# Shaping a minibinder against an EthD family reductase

How can a small helical protein cover a greasy, flexible surface without stranding the charges beside it? This site, on an EthD family reductase from Alteromonadales, is rich in methionine and bordered by lysine. A binder has to match the shape of the hydrophobic part while leaving the polar groups in contact with partners or water.

The target sequence is: MLRVAVMYPNTIDADFDFDYFQYDHLPLVKKAYQAHGLVNLEFDIAVSTTGDNKAPYLAIAYLSFKDMAAFMAAMKAEGKMVNADVKNYTSIKPTIQISKSATC

The starting binder, 76 residues long, is: QSLEEEIRELAEEIEDEMPGLAAMLLAMLEKAKGNPRLQRLFRDLLRAVKSVESDDDKEDIAFDYAEELNEVVERQ

Predicted starting complex, target first:
Amino acid sequence: MLRVAVMYPNTIDADFDFDYFQYDHLPLVKKAYQAHGLVNLEFDIAVSTTGDNKAPYLAIAYLSFKDMAAFMAAMKAEGKMVNADVKNYTSIKPTIQISKSATC
Amino acid sequence: QSLEEEIRELAEEIEDEMPGLAAMLLAMLEKAKGNPRLQRLFRDLLRAVKSVESDDDKEDIAFDYAEELNEVVERQ
């Protein structure tokens, strides 16, 4: 399984609309990529306490695909539309890591 | 300017609109170390993108070459 982690760094003055991300953006991503080999979509929202929280990322999306070919097909078909929606919830430039995923 | 530096610059140009494609190109660039066939494909990619000015055209070229690069990776 291929896993794509899209990680939004916790930078000073970062602007991130968590409700849009969870309830608008990620459902759009799921709908767009379902026909192109998306196996799973999960996300994390950083847990914070009062005051400074030093979590390195505000939010992380995890997209699982069957393989690299499926991920390429998804991006070719829908990647621009999905990326064009990002400005509606953040100006943060994400860090993207592509990994092979496994379970123990 | 090395092949690696030129591909990283291309990835930076692409990532504003297609961050996943940029990440994929960089992942395949790491596999090109010591692989002349992958290095040749990356050089061909750089030549092809130099002939176009629009980001859309560069991205289309990059997708075509990413497909070829992946086939070599899967068959090597």

The target's M68, F71, M72 and M75 form a helical patch, with I96 and I98 on a nearby strand and K76, K80, N83 and K93 supplying polar groups. All structures and outcomes here are computed, plausible but unverified by measurement. Every swap is in the binder, and each variant is built on and compared with the incumbent, the best design so far.

## 1. E5D and E17D

With E5D and E17D, predicted binding stays about where it was. Position 5 has no lasting contact with the target in either form. D17 keeps the backbone hydrogen bond that E17 makes to the target's N83 and adds a salt bridge to its K80. An exposed ion pair competes with water, which may explain the lack of benefit. The starting design remains the incumbent.

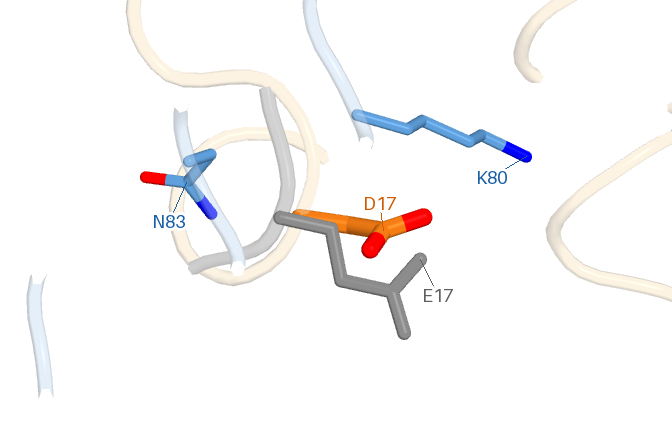
E17D is shown near K80 and N83, with the old side chain gray, the new one orange and target residues blue. Only one of the repeated predictions is pictured each time, with dashes for its possible hydrogen bonds; the discussion ignores those that don't recur across predictions.

## 2. E17H and A23L

Once E17H and A23L are introduced, the computed affinity falls. H17 still bonds through its backbone to the target's N83, and L23, like alanine, rests against the target's I96 and I98. These unchanged contacts do not explain the decline. Leucine may be too bulky, or the lost negative charge may matter near the lysines. Neither swap is kept.

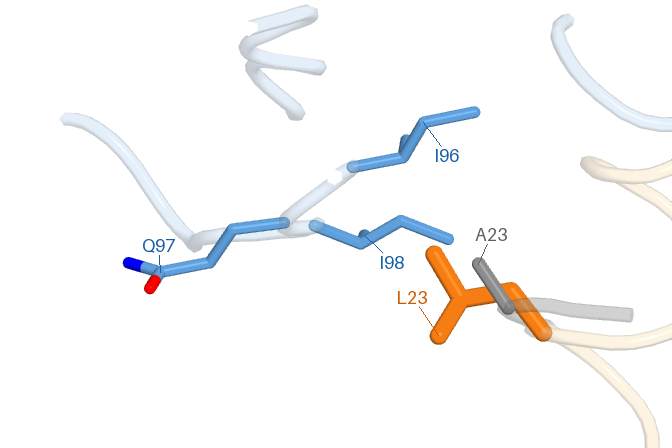
A23L is shown beside the target's I96, Q97 and I98.

## 3. M28F and R75A

The verdict on M28F with R75A is that the pair stabilizes the modelled complex. In helix 2, F28 takes over methionine's contact with the target's M68, and a rigid aromatic face could suit that pliable, sulfur-containing neighbor. The binder's position 75, in helix 4, makes no persistent target contact before or after. The ring is the more obvious explanation, but the swaps are not separated. Both enter the incumbent.

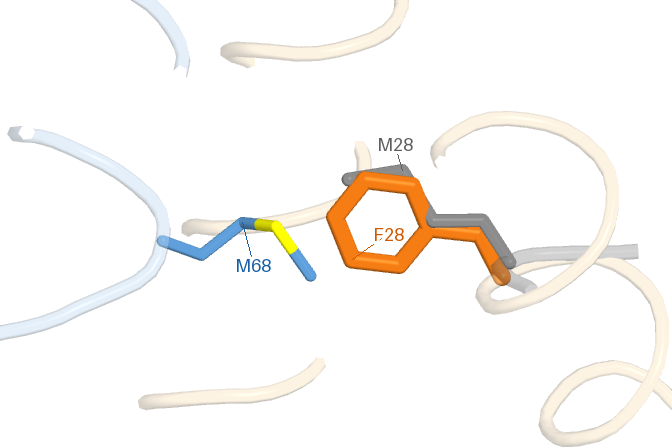
M28F is shown next to the target's M68.

## 4. E17Y and A66W

The E17Y and A66W variant is predicted to be far less able to bind. In the incumbent, E17 engages the target's K80 and N83, while A66 only grazes its M72. The variant cannot be placed reliably on the target, so its contacts are unknown. Crowding by either large ring is possible, and the pair is dropped.

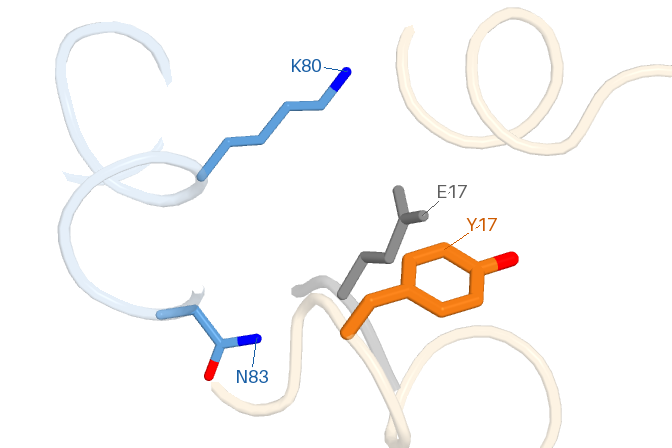
The E17Y swap is shown with the target's K80 and N83.

## 5. D64Q

If the binder takes D64Q, the complex is expected to form about as readily. D64, in helix 4, only brushes the target's K76, and neutral glutamine finds no regular partner. So marginal a contact apparently costs little to lose. The incumbent stands.

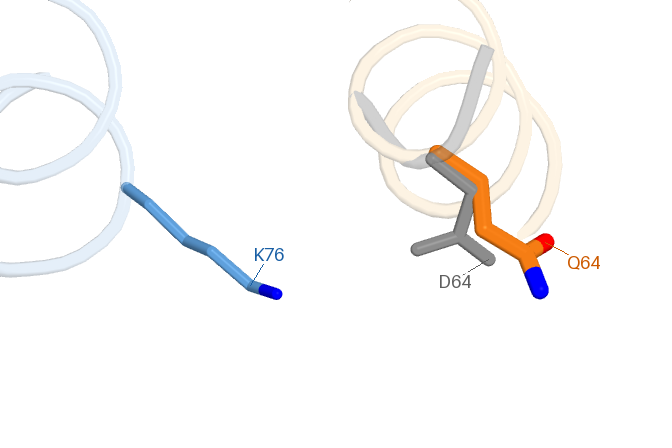
D64Q is shown near the target's K76.

## 6. M24V

Predicted binding goes up with M24V. In helix 2, M24 lies against the target's M68, F71, M72 and M75. Valine gives up M75 but holds the rest. A compact, branched side chain may seat more neatly among the target's methionines, and it has less flexibility to surrender on binding. This swap acts alone, so it earns the credit and joins the incumbent.

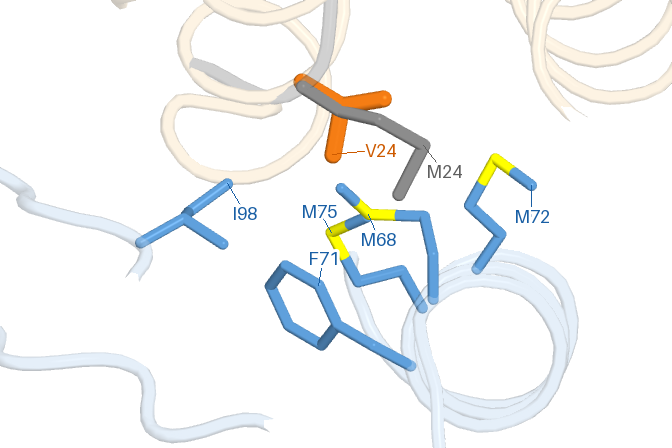
M24V is shown among the target's M68, F71, M72, M75 and I98.

## 7. E15S and D16N

With E15S and D16N in helix 1, the modelled affinity holds roughly steady. E15 skims the target's P94, whereas S15 hydrogen-bonds to its K93. N16 loses aspartate's backbone bond to the target's N83 and its salt bridge to K93, retaining just a faint touch on that lysine. The binder's E12 picks up a bridge to K93, suggesting that partners on this rim are interchangeable. The swaps are not adopted.

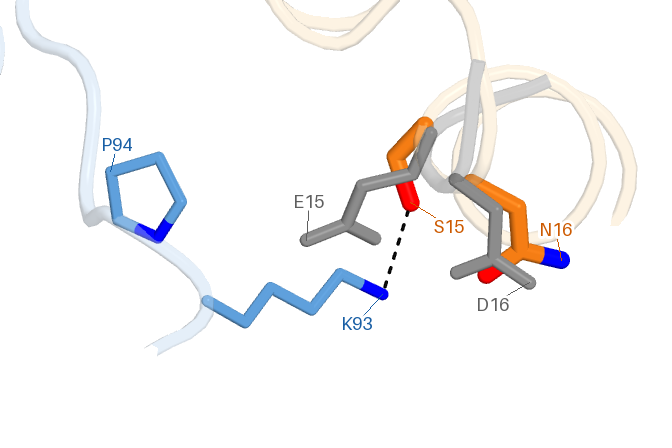
D16N and E15S are shown near the target's K93 and P94.

## 8. N70D

N70D is judged about neutral for predicted binding. Both side chains sit against the target's M68 and M72, and the binder's F63 now also reaches M72. Aspartate is nearly the same shape as asparagine, and its charge may be tolerated because it can still face water. The incumbent keeps N70.

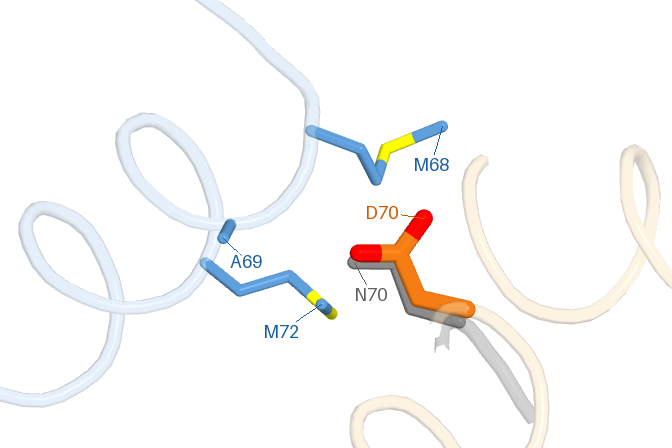
N70D is shown beside the target's M68, A69 and M72.

## 9. L21F and F63H

L21F with F63H is expected to leave the binder much less able to bind. Position 21 only grazes the target's M75 either way. F63 covers the target's M75 and K76, whereas H63 keeps K76, loses M75 and hydrogen-bonds to the backbone of the target's M72. The binder's M18 also slips off the target's M75 and G79. A hydrogen bond seems poor payment for that hydrophobic cover, although F21 may also disturb the fold. Both swaps are discarded.

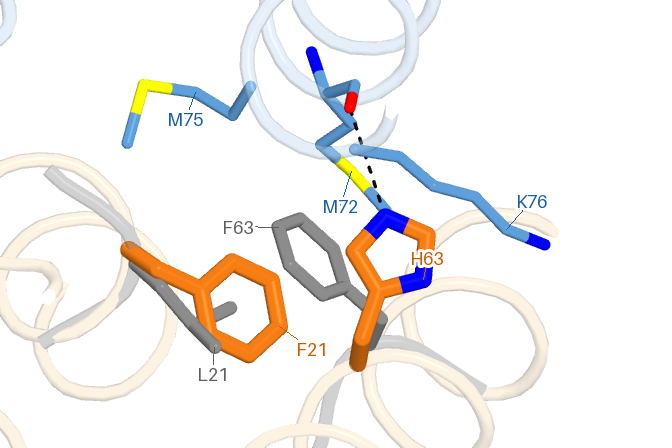
F63H and L21F are shown with the target's M72, M75 and K76.

## 10. D16Q

Given D16Q, the modelled complex forms about as readily as before. Glutamine exchanges aspartate's backbone bond to the target's N83 and salt bridge to its K93 for a light touch on N83. As in variant 7, these polar links look dispensable. The incumbent is unchanged.

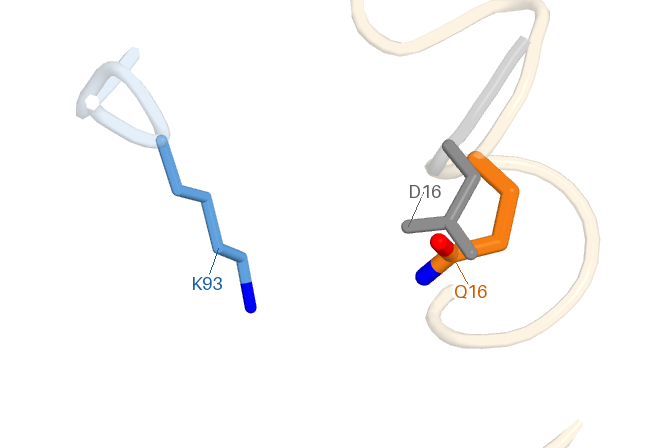
D16Q is shown near the target's K93.

## 11. E17D

With E17D on its own, predicted binding stays put. Both residues hydrogen-bond through the backbone to the target's N83, and the K80 salt bridge of variant 1 does not appear. Shortening the side chain preserves both the charge and this main-chain bond, which probably explains the tolerance. E17 stays.

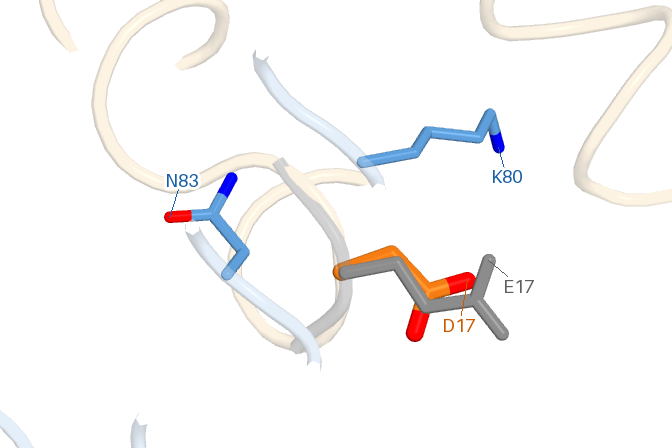
E17D is shown alongside the target's K80 and N83.

## 12. L21A and D64G

When L21A and D64G are introduced, the computed affinity drops sharply. Position 21 still just skims the target's M75. Glycine removes the salt bridge that D64 makes to the target's K76 in this incumbent, and the binder's N70 loses the target's M68. Since D64Q was tolerated earlier, charge alone is an unconvincing explanation. Glycine may loosen helix 4, or alanine may leave a cavity within the binder. Neither is carried forward.

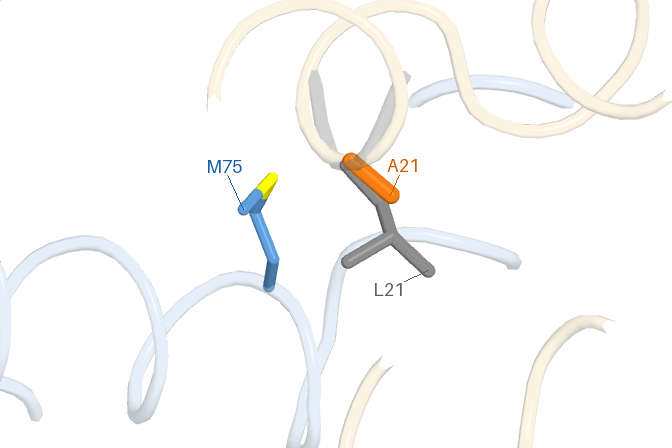
L21A is shown near the target's M75.

## 13. L21W and V24F

L21W with V24F is predicted to be strongly destabilizing for binding. Beforehand, L21 is at the fringe of the target's M75, and V24 nestles against its M68, F71 and M72. Afterwards there is no trustworthy bound arrangement to inspect. Large rings a helical turn apart could overfill this region, though either might be responsible. The incumbent stands.

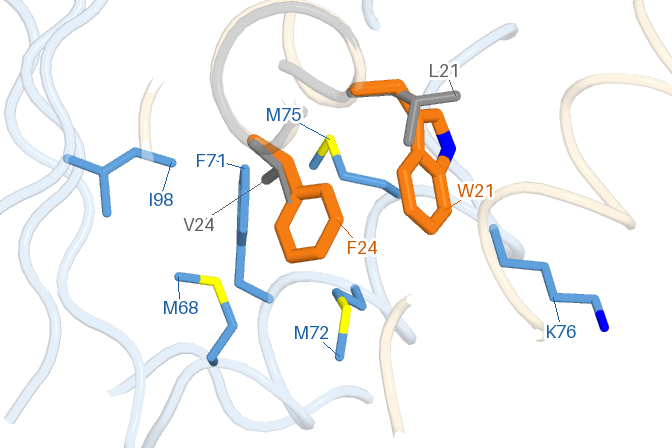
The V24F and L21W swaps are shown with the target's M68, F71, M72, M75, K76 and I98.

## 14. A23S and A27V

The A23S and A27V variant is predicted to be better able to bind. A23 meets the target's I96 and I98, while serine keeps only I96. A27 has no consistent contact, but valine reaches lightly toward the target's M68 and I98. Valine may fill a gap between the target's helix and strand, though such modest contact changes cannot assign the credit. Both swaps pass into the incumbent.

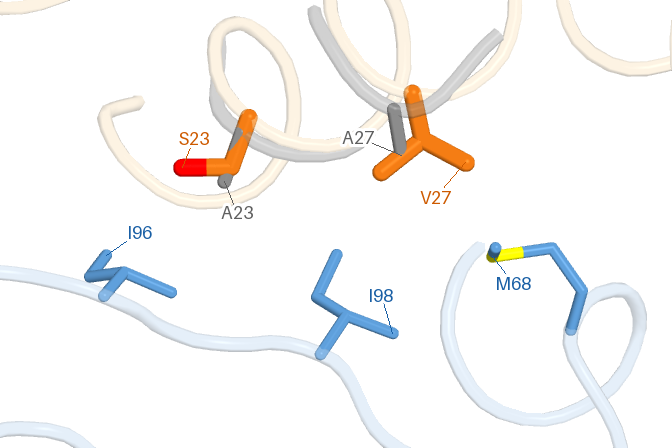
A23S and A27V are shown with the target's M68, I96 and I98.

## 15. V24D and D56Q

If the binder undergoes V24D and D56Q, the complex is expected to form far less readily. D24 stays against the target's M68 and F71 but loses its M72. Q56 replaces a salt bridge to the target's K80 with a hydrogen bond. Stripping water from a carboxylate in a nonpolar patch is the likelier cost, although the lost ion pair may contribute. The pair is dropped.

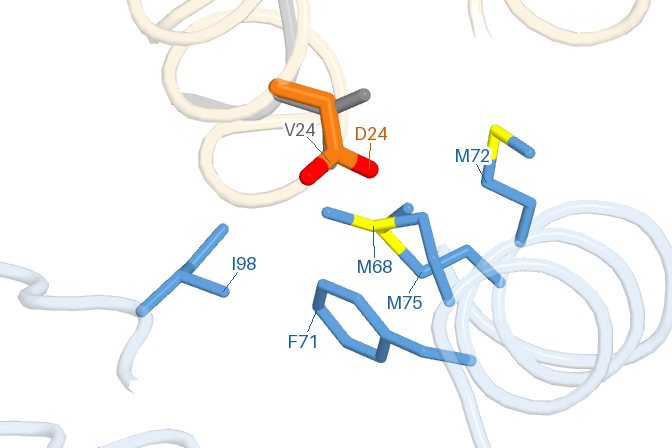
V24D is shown among the target's M68, F71, M72, M75 and I98.

## 16. F63L and D64S

Predicted binding goes down with F63L and D64S. Leucine retains phenylalanine's contact with the target's K76 but not its M75, and serine gives up the salt bridge to K76. The binder's L21 now settles against the target's M75, while M18 loses the target's G79. The echo of variant 9 suggests that phenylalanine's broad, nonpolar ring matters, but neither variant isolates it. These swaps are not kept.

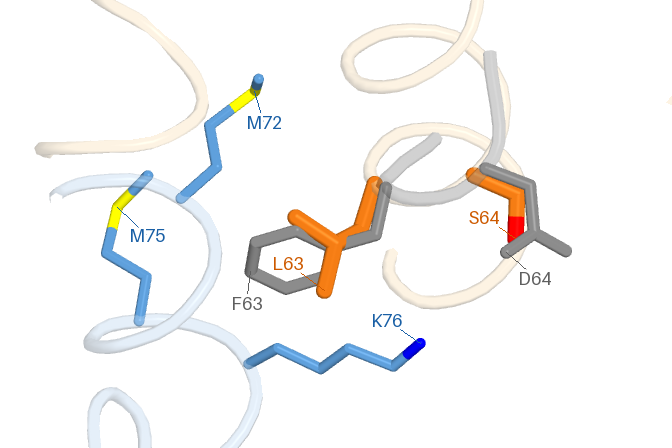
F63L and D64S are shown with the target's M72, M75 and K76.

## 17. S23G

With S23G introduced, the modelled affinity falls. Serine rests on the target's I96, whereas glycine loses that contact and merely brushes its I98. Removing the side chain probably costs both packing and stability in helix 2. The incumbent keeps S23.

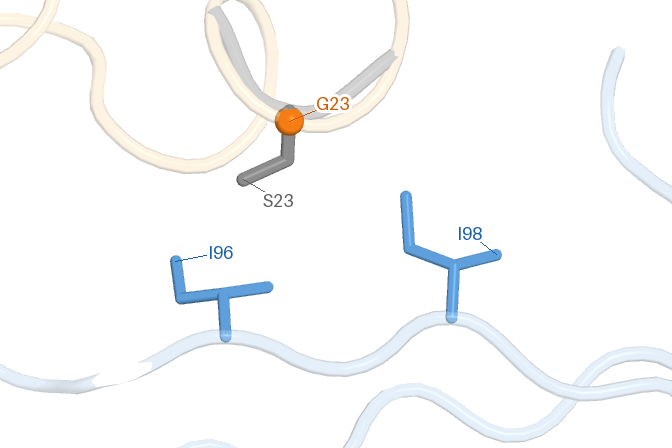
S23G is shown beside the target's I96 and I98.

## 18. D16G and E67Y

The verdict on D16G with E67Y is roughly neutral for predicted binding. D16 has only a glancing contact with the target's K93, and G16 makes a backbone hydrogen bond to its N83. Y67 trades glutamate's salt bridge to the target's K76 for contact with its M72 and a hydrogen bond to the backbone of its A73. The binder's F63 also gains M72. Gains and losses may cancel, and the incumbent stands.

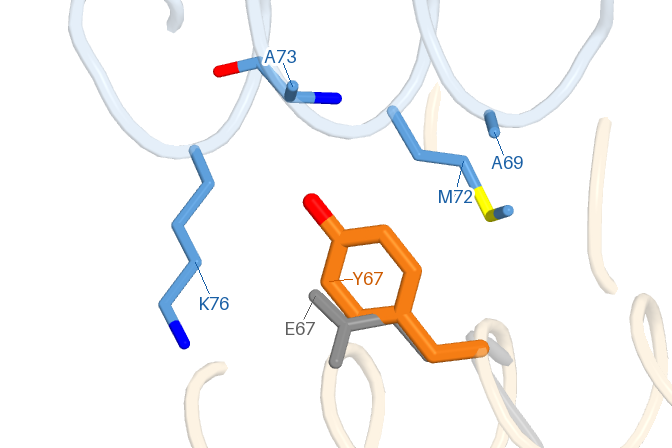
E67Y is shown with the target's A69, M72, A73 and K76.

## What the target wants

The best design comes from variant 14 and carries A23S, M24V, A27V, M28F and R75A. Its predicted binding is far better than that of the starting design, and its interface is modelled with confidence.

Its sequence is: QSLEEEIRELAEEIEDEMPGLASVLLVFLEKAKGNPRLQRLFRDLLRAVKSVESDDDKEDIAFDYAEELNEVVEAQ

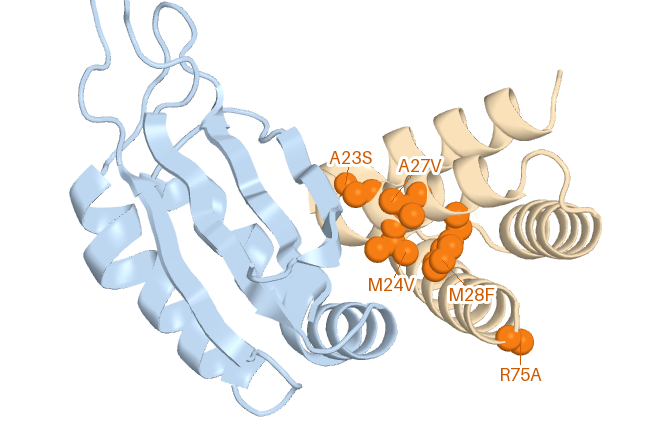
The final complex is shown with the target pale blue, the binder pale orange and the side chains that differ from the start as orange spheres.

The predictions favor a well-fitted hydrophobic center. Binder position 24 does best with compact valine against the target's M68, F71 and M72. Position 23 suits a small side chain, but not glycine, against the target's I96. F28 on the target's M68 and V27 beside it are favored too, though each arrives with another swap. The binder's M18 and F63 cover the target's M75, and P19 lies against its N83 and I96.

Around that center, the favored design offers acids to the lysines: D56 and E59 to the target's K80, and D64 and E67 to its K76. The backbone of binder E17 bonds to the target's N83. Binder positions 15, 16, 67 and 70 accept the substitutions tried, and rearranging polar contacts on the rim brings no clear predicted gain.

The predictions argue against glycine at binder position 23. More tentatively, because the evidence comes from paired swaps, they disfavor charge or a large ring at 24, replacing L21 or F63, and rings at 17 or 66.